The target is an antibiotic biosynthesis monooxygenase from the Terrabacteria group.

Target sequence: MGFRRAPLNDLYTHGRWVVKEGAQEKLRAAWQEFAEWTSENVPGAIPGQARLLEDLDDPRVFYSFGPWESLEAIAAWRANPGFQERIGRIREVLDSVETHTLRTVVAR

Starting nanobody, numbered sequentially along the chain rather than by an antibody scheme: EVQLVESGGGLVQAGESLRLSCAASGSISGAGTVGWYRQPPGKQREGVAAILVGGLTNYAESVKGRFAISKANAKNTVYLQMNSLRPEDTAVYYCKVDKDFRPYWGQGTQVTVSS

The predicted pose of the binder on its target:
Amino acid sequence: MGFRRAPLNDLYTHGRWVVKEGAQEKLRAAWQEFAEWTSENVPGAIPGQARLLEDLDDPRVFYSFGPWESLEAIAAWRANPGFQERIGRIREVLDSVETHTLRTVVAR
Amino acid sequence: EVQLVESGGGLVQAGESLRLSCAASGSISGAGTVGWYRQPPGKQREGVAAILVGGLTNYAESVKGRFAISKANAKNTVYLQMNSLRPEDTAVYYCKVDKDFRPYWGQGTQVTVSS
């Protein structure tokens, strides 16, 4: 019997969020509401593990990671009208956002 | 910002093929979803084909086996190969690209299939 490894998440959505000057608190609040809505309303979101991280070198930049059970779940999330509504509001406090869909290739 | 222009539509007879192209003004590399929708006369717009995150493809049941979606990231272009066309495929076809949480739509191209 080998040592038990930490649980692995295979799929992530990732965002790099650049807020408008002074909008850090607005992004944090809006992203938290978005993540809570996602966990409660979108099948295949892995609850409790989404993160929004502040870039310590650039106070207007944030990074997010959210694990998912499947690519189909991610696609359904993006197609949900609730997603479109919430992203619309979040974009009001951003200068830009860049997104990626990622697969784990190394985990330890 | 991404601008999308569809081309390749036209009038064809049932059983013939068409290939639609959707040229993007910006990079579609890393786009979340790219796809084709259509609006038949007098009806609501409906999904036809999509390339989802991770390269998964999805097709409306009515077009499976007849239509094929593809993309060429180096050319910033999405394609829809439409084979064995039927009169019920008559519609305005729209390209959609979701990138960085924003949907972008083309203005559409008309496809008319006569019996």

Every structure and every effect on binding described here is a computed prediction, and none was measured.

## Design 1: G32S and D100N

With G32S in CDR1 and D100N in CDR3, the nanobody was predicted to bind far better than the starting sequence. Gly32 had hardly reached the target's Arg78, whereas serine packed against it. Asn100 kept the aspartate's packing on target Val97 and Glu98 and its hydrogen bond to the Thr99 backbone, but gave up a further bond to Thr99 and a backbone bond to Arg91.

An amide has much the same shape as aspartate without the charge, so it may have sat more comfortably beside the acidic Glu98. Neither mutation could be credited alone, and both passed into the new parent sequence.

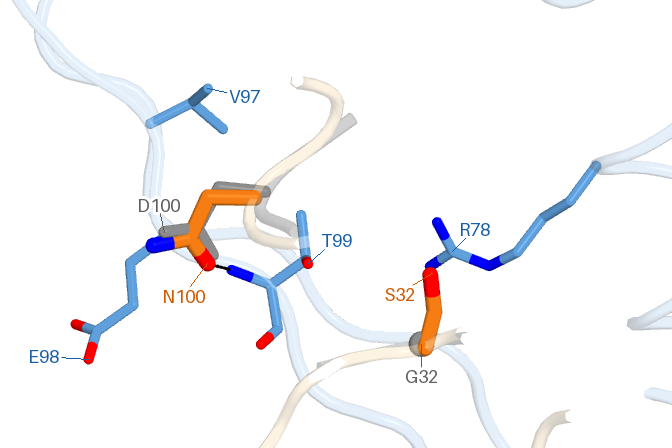
D100N and G32S are shown with target Arg78, Val97, Glu98 and Thr99, with old side chains in gray, new ones in orange and target residues in blue. These views use one predicted model apiece and draw its polar contacts as dashes; some don't hold up in repeat predictions, and the text doesn't count them.

## Design 2: L56G and F101Q

The pair L56G and F101Q scored far below the parent sequence. In CDR2, Leu56 had rested on the target's helical residues Leu71 and Glu72. In CDR3, Phe101 had nestled among target Trp17, Arg78, Phe83, Ile87, Val97 and Thr99, a largely hydrophobic pocket between helices and strands. The variant could not be placed reliably on the target, perhaps because glycine removed one nonpolar contact while glutamine put a polar group into that pocket.

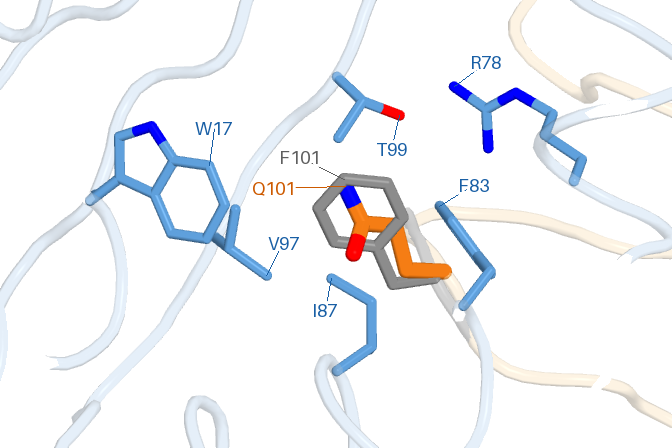
F101Q, laid onto the earlier design's pose, is shown with target Trp17, Arg78, Phe83, Ile87, Val97 and Thr99.

## Design 3: V53F and L56R

Two CDR2 mutations, V53F and L56R, were together predicted to be highly damaging. The binder's Val53 had fitted against target Leu71, Ile74 and Ala75, with Leu56 lying nearby on the same helix. Phenylalanine may have been too bulky for the valine's place. Arginine could in principle have paired with target Glu72, but the model found no dependable arrangement in which to check this.

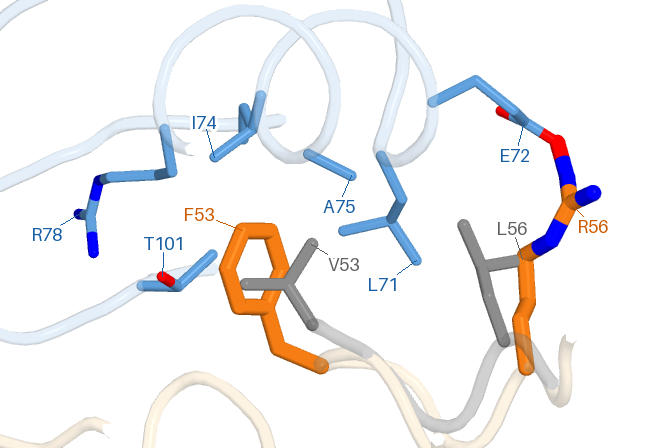
V53F and L56R are shown with target Leu71, Glu72, Ile74, Ala75, Arg78 and Thr101.

## Design 4: S32G and R102Y

Predicted binding was greatly reduced by S32G with R102Y. Returning binder position 32 to glycine removed its packing on the target's Arg78. In CDR3, Arg102 had packed on target Arg91 despite their shared positive charge, and tyrosine only grazed that residue. Any relief from repulsion was apparently outweighed by the lost contacts, a reminder that neighboring arginines can still pack usefully.

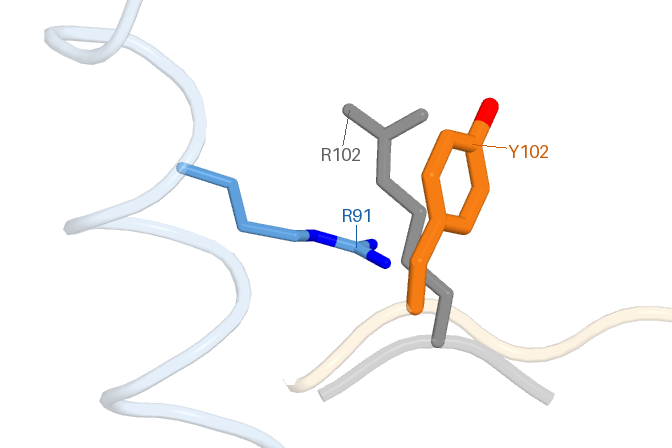
R102Y is shown with target Arg91.

## Design 5: V53L and F101M

The design carrying V53L and F101M was predicted to bind much worse, and its position on the target was uncertain. Both mutations kept hydrophobic character, so shape was the likelier problem. Leucine reaches farther than valine and may have fitted poorly against target Leu71, Ile74 and Ala75. Flexible methionine lacks the flat ring that the binder's Phe101 had presented to target Trp17 and Phe83.

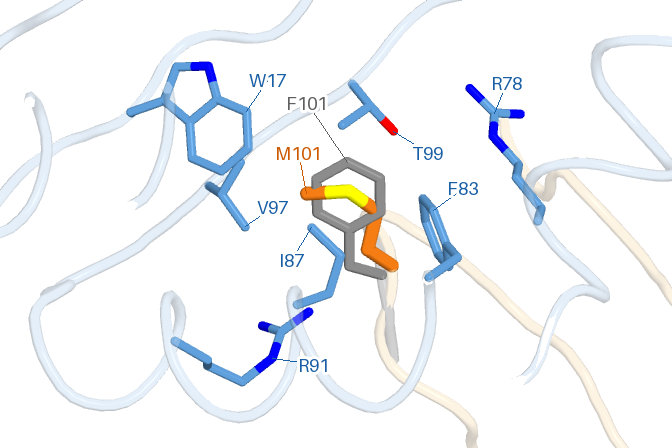
F101M is shown with target Trp17, Arg78, Phe83, Ile87, Arg91, Val97 and Thr99.

## Design 6: S32K and V53T

Combining S32K with V53T gave a design that scored well below the parent sequence and had no convincing binding mode. Lysine put a long, positive side chain where the binder's small Ser32 had touched target Arg78, which could have caused crowding or repulsion. Threonine kept the shape of Val53 but swapped a methyl for a hydroxyl, probably a poorer partner for the target's nonpolar Leu71, Ile74 and Ala75.

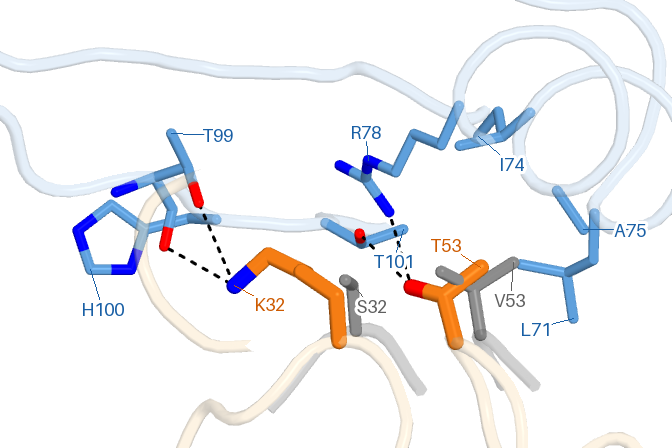
V53T and S32K are shown with target residues including Leu71, Ile74, Ala75 and Arg78.

## Design 7: V53G and F101E

V53G and F101E were predicted to be severely damaging as a pair. Glycine removed the side chain that had packed on the target helix, and glutamate replaced the ring in the pocket lined by target Trp17, Phe83 and Ile87. Burying a carboxylate is costly because it must shed its surrounding water. With both hydrophobic contact points altered, the complex could not be modelled with confidence.

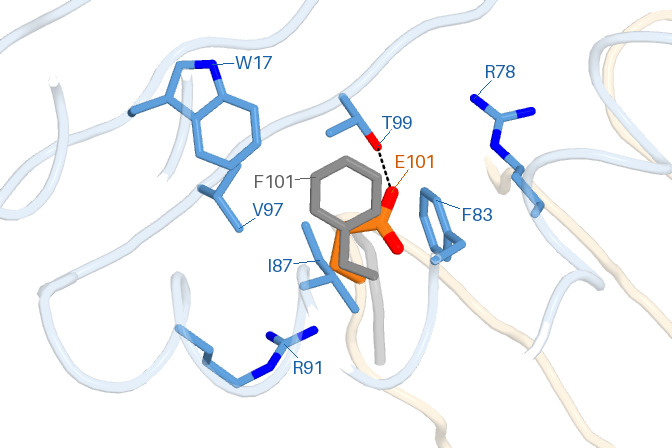
F101E is shown with target Trp17, Arg78, Phe83, Ile87, Arg91, Val97 and Thr99.

## Design 8: L52Q and N100R

After L52Q and N100R, predicted binding fell sharply. In CDR2, Leu52 had packed on target Ala75, whose methyl group offers little to a polar glutamine. Arginine at binder position 100 might seem a match for target Glu98, but it may have been too long to reproduce the asparagine's hydrogen bond to the Thr99 backbone. No trustworthy pose emerged to test either idea.

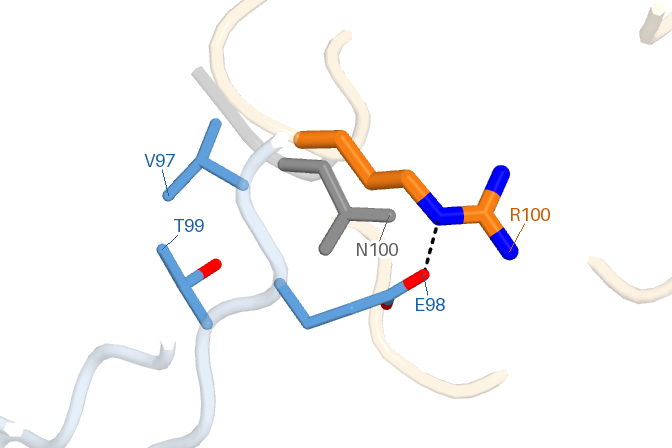
N100R is shown with target Val97, Glu98 and Thr99.

## Design 9: S32T and G54Y

The mutations S32T and G54Y scored far below the parent sequence, leaving the binder without a well-defined placement. Threonine added a methyl group where Ser32 had met target Arg78. Tyrosine added a large ring to CDR2, where Gly54 had only brushed target Leu71. A glycine with little contact can still matter, since it permits backbone angles that other residues resist, and the loop may have relied on that.

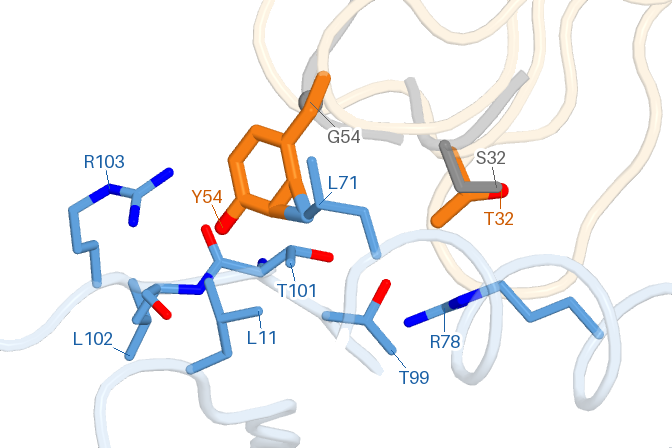
G54Y and S32T are shown with target residues including Leu71, Arg78, Thr99 and Thr101.

## Design 10: L52I and N100E

With L52I and N100E, the nanobody was predicted to bind far worse. Ile52 made only a glancing contact with target Ala75, where leucine had packed. Glu100 still touched target Val97 but lost both the packing on Glu98 and the hydrogen bond to the Thr99 backbone, suggesting that a longer, acidic side chain suited this strand poorly. The binder's Val53 gained a contact with target Thr101, which evidently did not compensate.

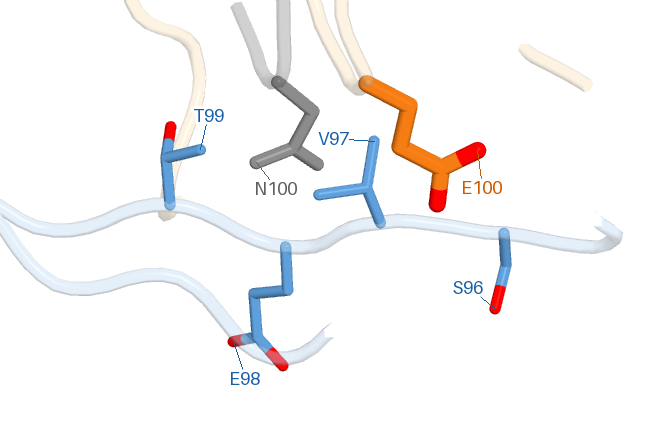
N100E is shown with target Ser96, Val97, Glu98 and Thr99.

## Design 11: T33E and N58K

T33E in CDR1 and N58K in CDR2 were jointly predicted to be advantageous. Neither position made steady contact with the target before or after mutation, so direct contacts did not explain the gain. Elsewhere, the binder's Val53 picked up packing on target Thr101, which might reflect a small shift of the loops. That contact had also appeared in design 10, however, so it was no guarantee of improvement. Both mutations joined G32S and D100N in the parent sequence.

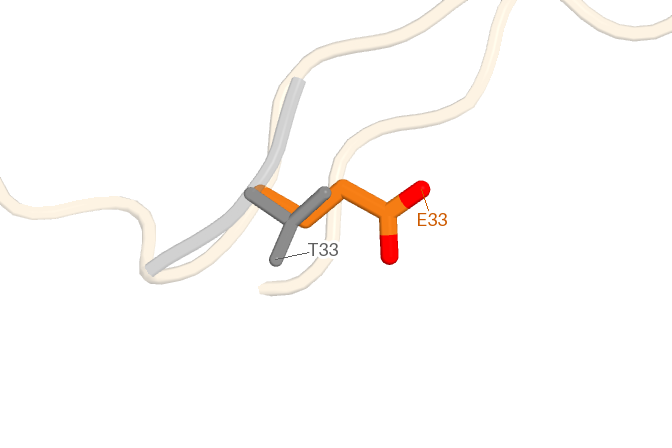
T33E is shown with no target residue close enough to be drawn.

## Design 12: V53I and D98G

Predicted binding was much reduced when V53I was paired with D98G. In the new parent sequence, the binder's Asp98 in CDR3 formed a salt bridge with target Arg78, and glycine abolished it. Ile53 kept the valine's packing on target Ile74 and Thr101 but traded Ala75 for Leu71, while the binder's Arg102 regained contact with target Arg91. The missing salt bridge was the more obvious suspect, though the larger isoleucine may have contributed.

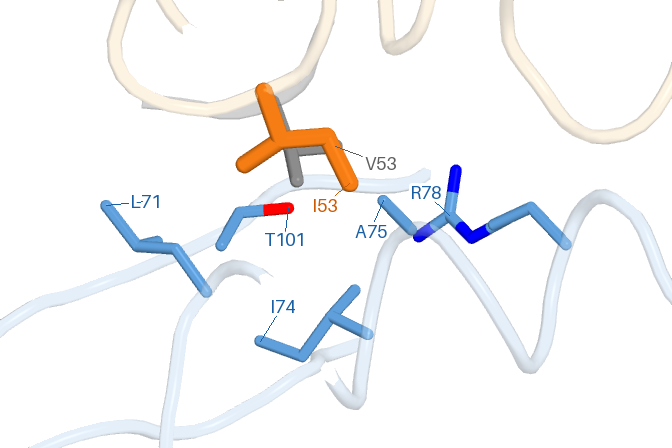
V53I is shown with target Leu71, Ile74, Ala75, Arg78 and Thr101.

## Design 13: N100Y and F101Y

Introducing N100Y and F101Y together was predicted to be very damaging. Tyr100 packed on target Glu98 and Thr99 and made a backbone hydrogen bond to Arg91, but lost the asparagine's contact with Val97 and its bond to the Thr99 backbone. Tyr101 touched the same pocket residues as phenylalanine, yet lacked the backbone bond to Arg91 that Phe101 made in the parent sequence. The binder's Val53 also came away from target Thr101. The extra bulk may have displaced CDR3, and the pocket may have had little use for a hydroxyl.

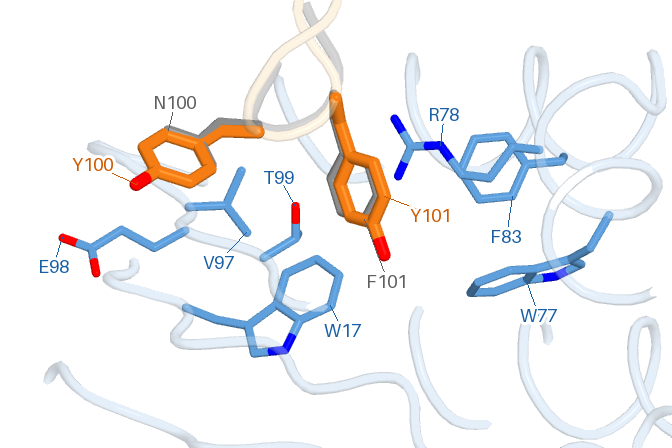
F101Y and N100Y are shown with target Trp17, Trp77, Arg78, Phe83, Val97, Glu98 and Thr99.

## Design 14: G54T and F101D

The G54T and F101D design scored far below the parent sequence, and no reliable complex was obtained. Threonine, branched close to the backbone, may have strained CDR2 where glycine had just skimmed target Leu71. Aspartate is short and charged, making it an unlikely substitute for the ring that had lain among target Trp17, Phe83, Ile87 and Val97.

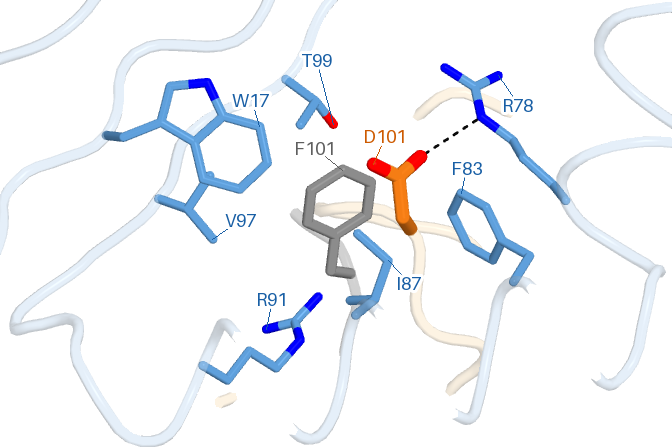
F101D is shown with target Trp17, Arg78, Phe83, Ile87, Arg91, Val97 and Thr99.

## Design 15: V34M and N100D

A design with V34M and N100D was predicted to bind worse, though the drop was smaller than in the other declines. Binder position 34, in CDR1, had no steady target contact as either residue. Asp100 matched the asparagine's packing on target Val97 and Glu98 and its hydrogen bond to the Thr99 backbone. The contacts therefore gave no explanation. Restoring a negative charge beside Glu98 was one plausible cause, consistent with design 1, and methionine disturbing the nanobody's own packing was another.

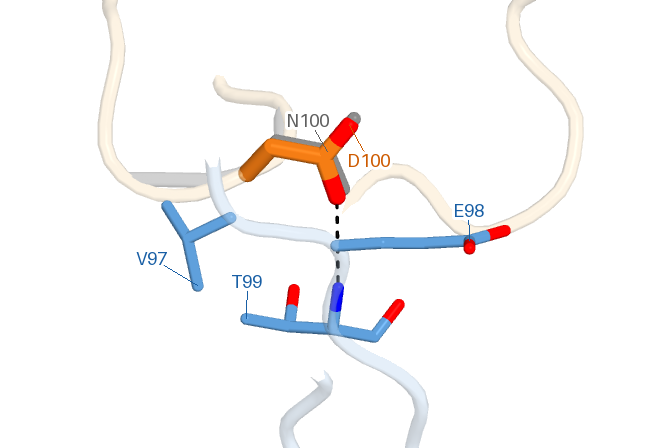
N100D is shown with target Val97, Glu98 and Thr99.

## Design 16: L52P and D98I

L52P with D98I lowered predicted binding greatly. Pro52 packed on target Ala75, which leucine only lightly touched in this parent sequence, but the neighboring Val53 lost its contact with target Ile74. Proline's rigid backbone may have reshaped CDR2. The binder's Ile98 could not replace the salt bridge to target Arg78 and made no steady contact at all, echoing glycine in design 12.

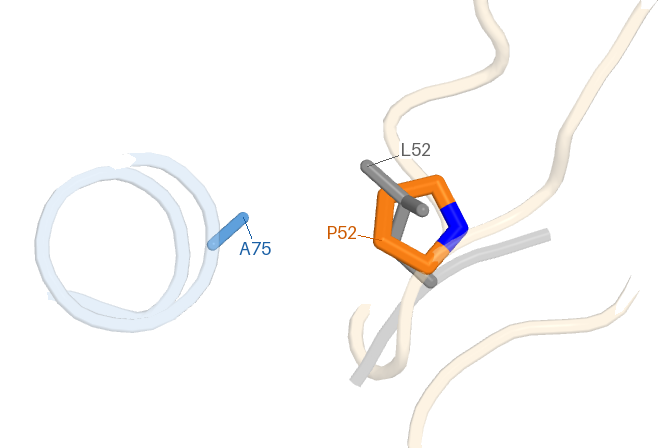
L52P is shown with target Ala75.

## Design 17: L56I and N100E

The combination of L56I and N100E was predicted to bind much worse than the parent sequence. Ile56 kept the leucine's packing on target Glu72 and added Leu71, and the binder's Arg102 again met target Arg91. However, Glu100 behaved as in design 10, retaining only target Val97 and losing the bond to the Thr99 backbone. The same loss alongside two different mutations pointed to glutamate as a likely cause.

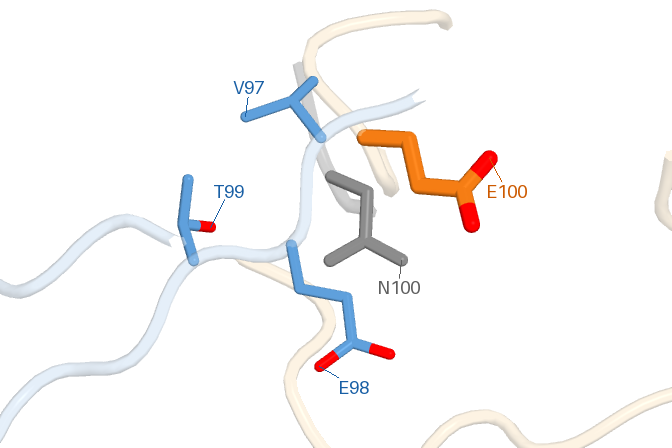
N100E is shown with target Val97, Glu98 and Thr99.

## Design 18: F101D and P103E

Together, F101D and P103E scored far below the parent sequence. Asp101 formed a salt bridge with target Arg78 and retained packing on Ile87 and the backbone bond to Arg91, but lost Trp17, Phe83, Val97 and Thr99. A new ion pair was apparently poor compensation for a largely vacated pocket. Binder position 103 made no steady target contact either way, although removing its proline may have loosened CDR3.

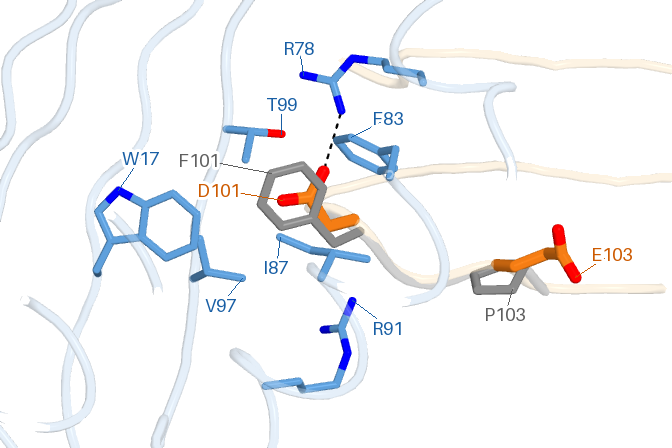
F101D and P103E are shown with target Trp17, Arg78, Phe83, Ile87, Arg91, Val97 and Thr99.

## The resulting sequence and the target's preferences

The best design overall was design 11, carrying G32S, T33E, N58K and D100N. It was predicted to bind far better than the starting nanobody, with moderate confidence in its modelled interface.

Final sequence: EVQLVESGGGLVQAGESLRLSCAASGSISGASEVGWYRQPPGKQREGVAAILVGGLTKYAESVKGRFAISKANAKNTVYLQMNSLRPEDTAVYYCKVDKNFRPYWGQGTQVTVSS

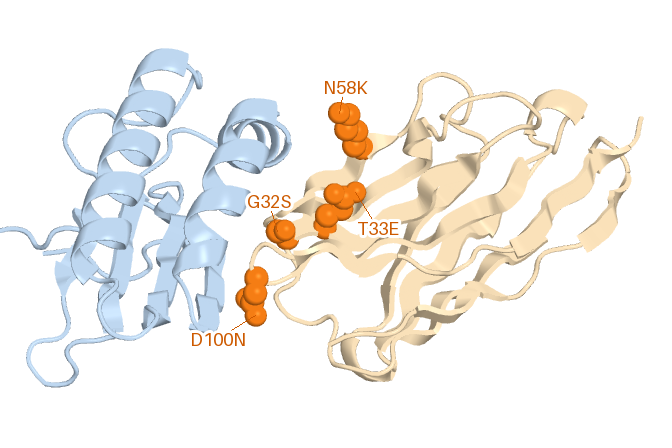
The whole final complex is shown with the target in pale blue, the binder in pale orange and the side chains that differ from the start as orange spheres.

Because mutations always came in pairs, the preferences of single positions remained inferences. The predictions favored phenylalanine at binder position 101, filling the pocket of target Trp17, Arg78, Phe83, Ile87, Val97 and Thr99, with a backbone hydrogen bond to Arg91. Beside it they favored a short, neutral Asn100, packed on target Val97 and Glu98 and bonded to the Thr99 backbone.

The target's Arg78 was best served by an acidic Asp98 for a salt bridge and a small Ser32, which both packed on it and hydrogen-bonded to it in the final model. In CDR2, the predictions favored a compact, nonpolar Val53 against target Ile74, Ala75 and Thr101, and Leu56 against Glu72, with Leu52 and Gly54 retained. Glu33 and Lys58 were favored as a pair, for no reason visible in their contacts.

The changes to avoid, by these predictions, were replacing the binder's Phe101 even with methionine or tyrosine, putting charged or bulky residues at 100, removing the acid at 98, enlarging positions 32 or 54, and altering the size or polarity of Val53.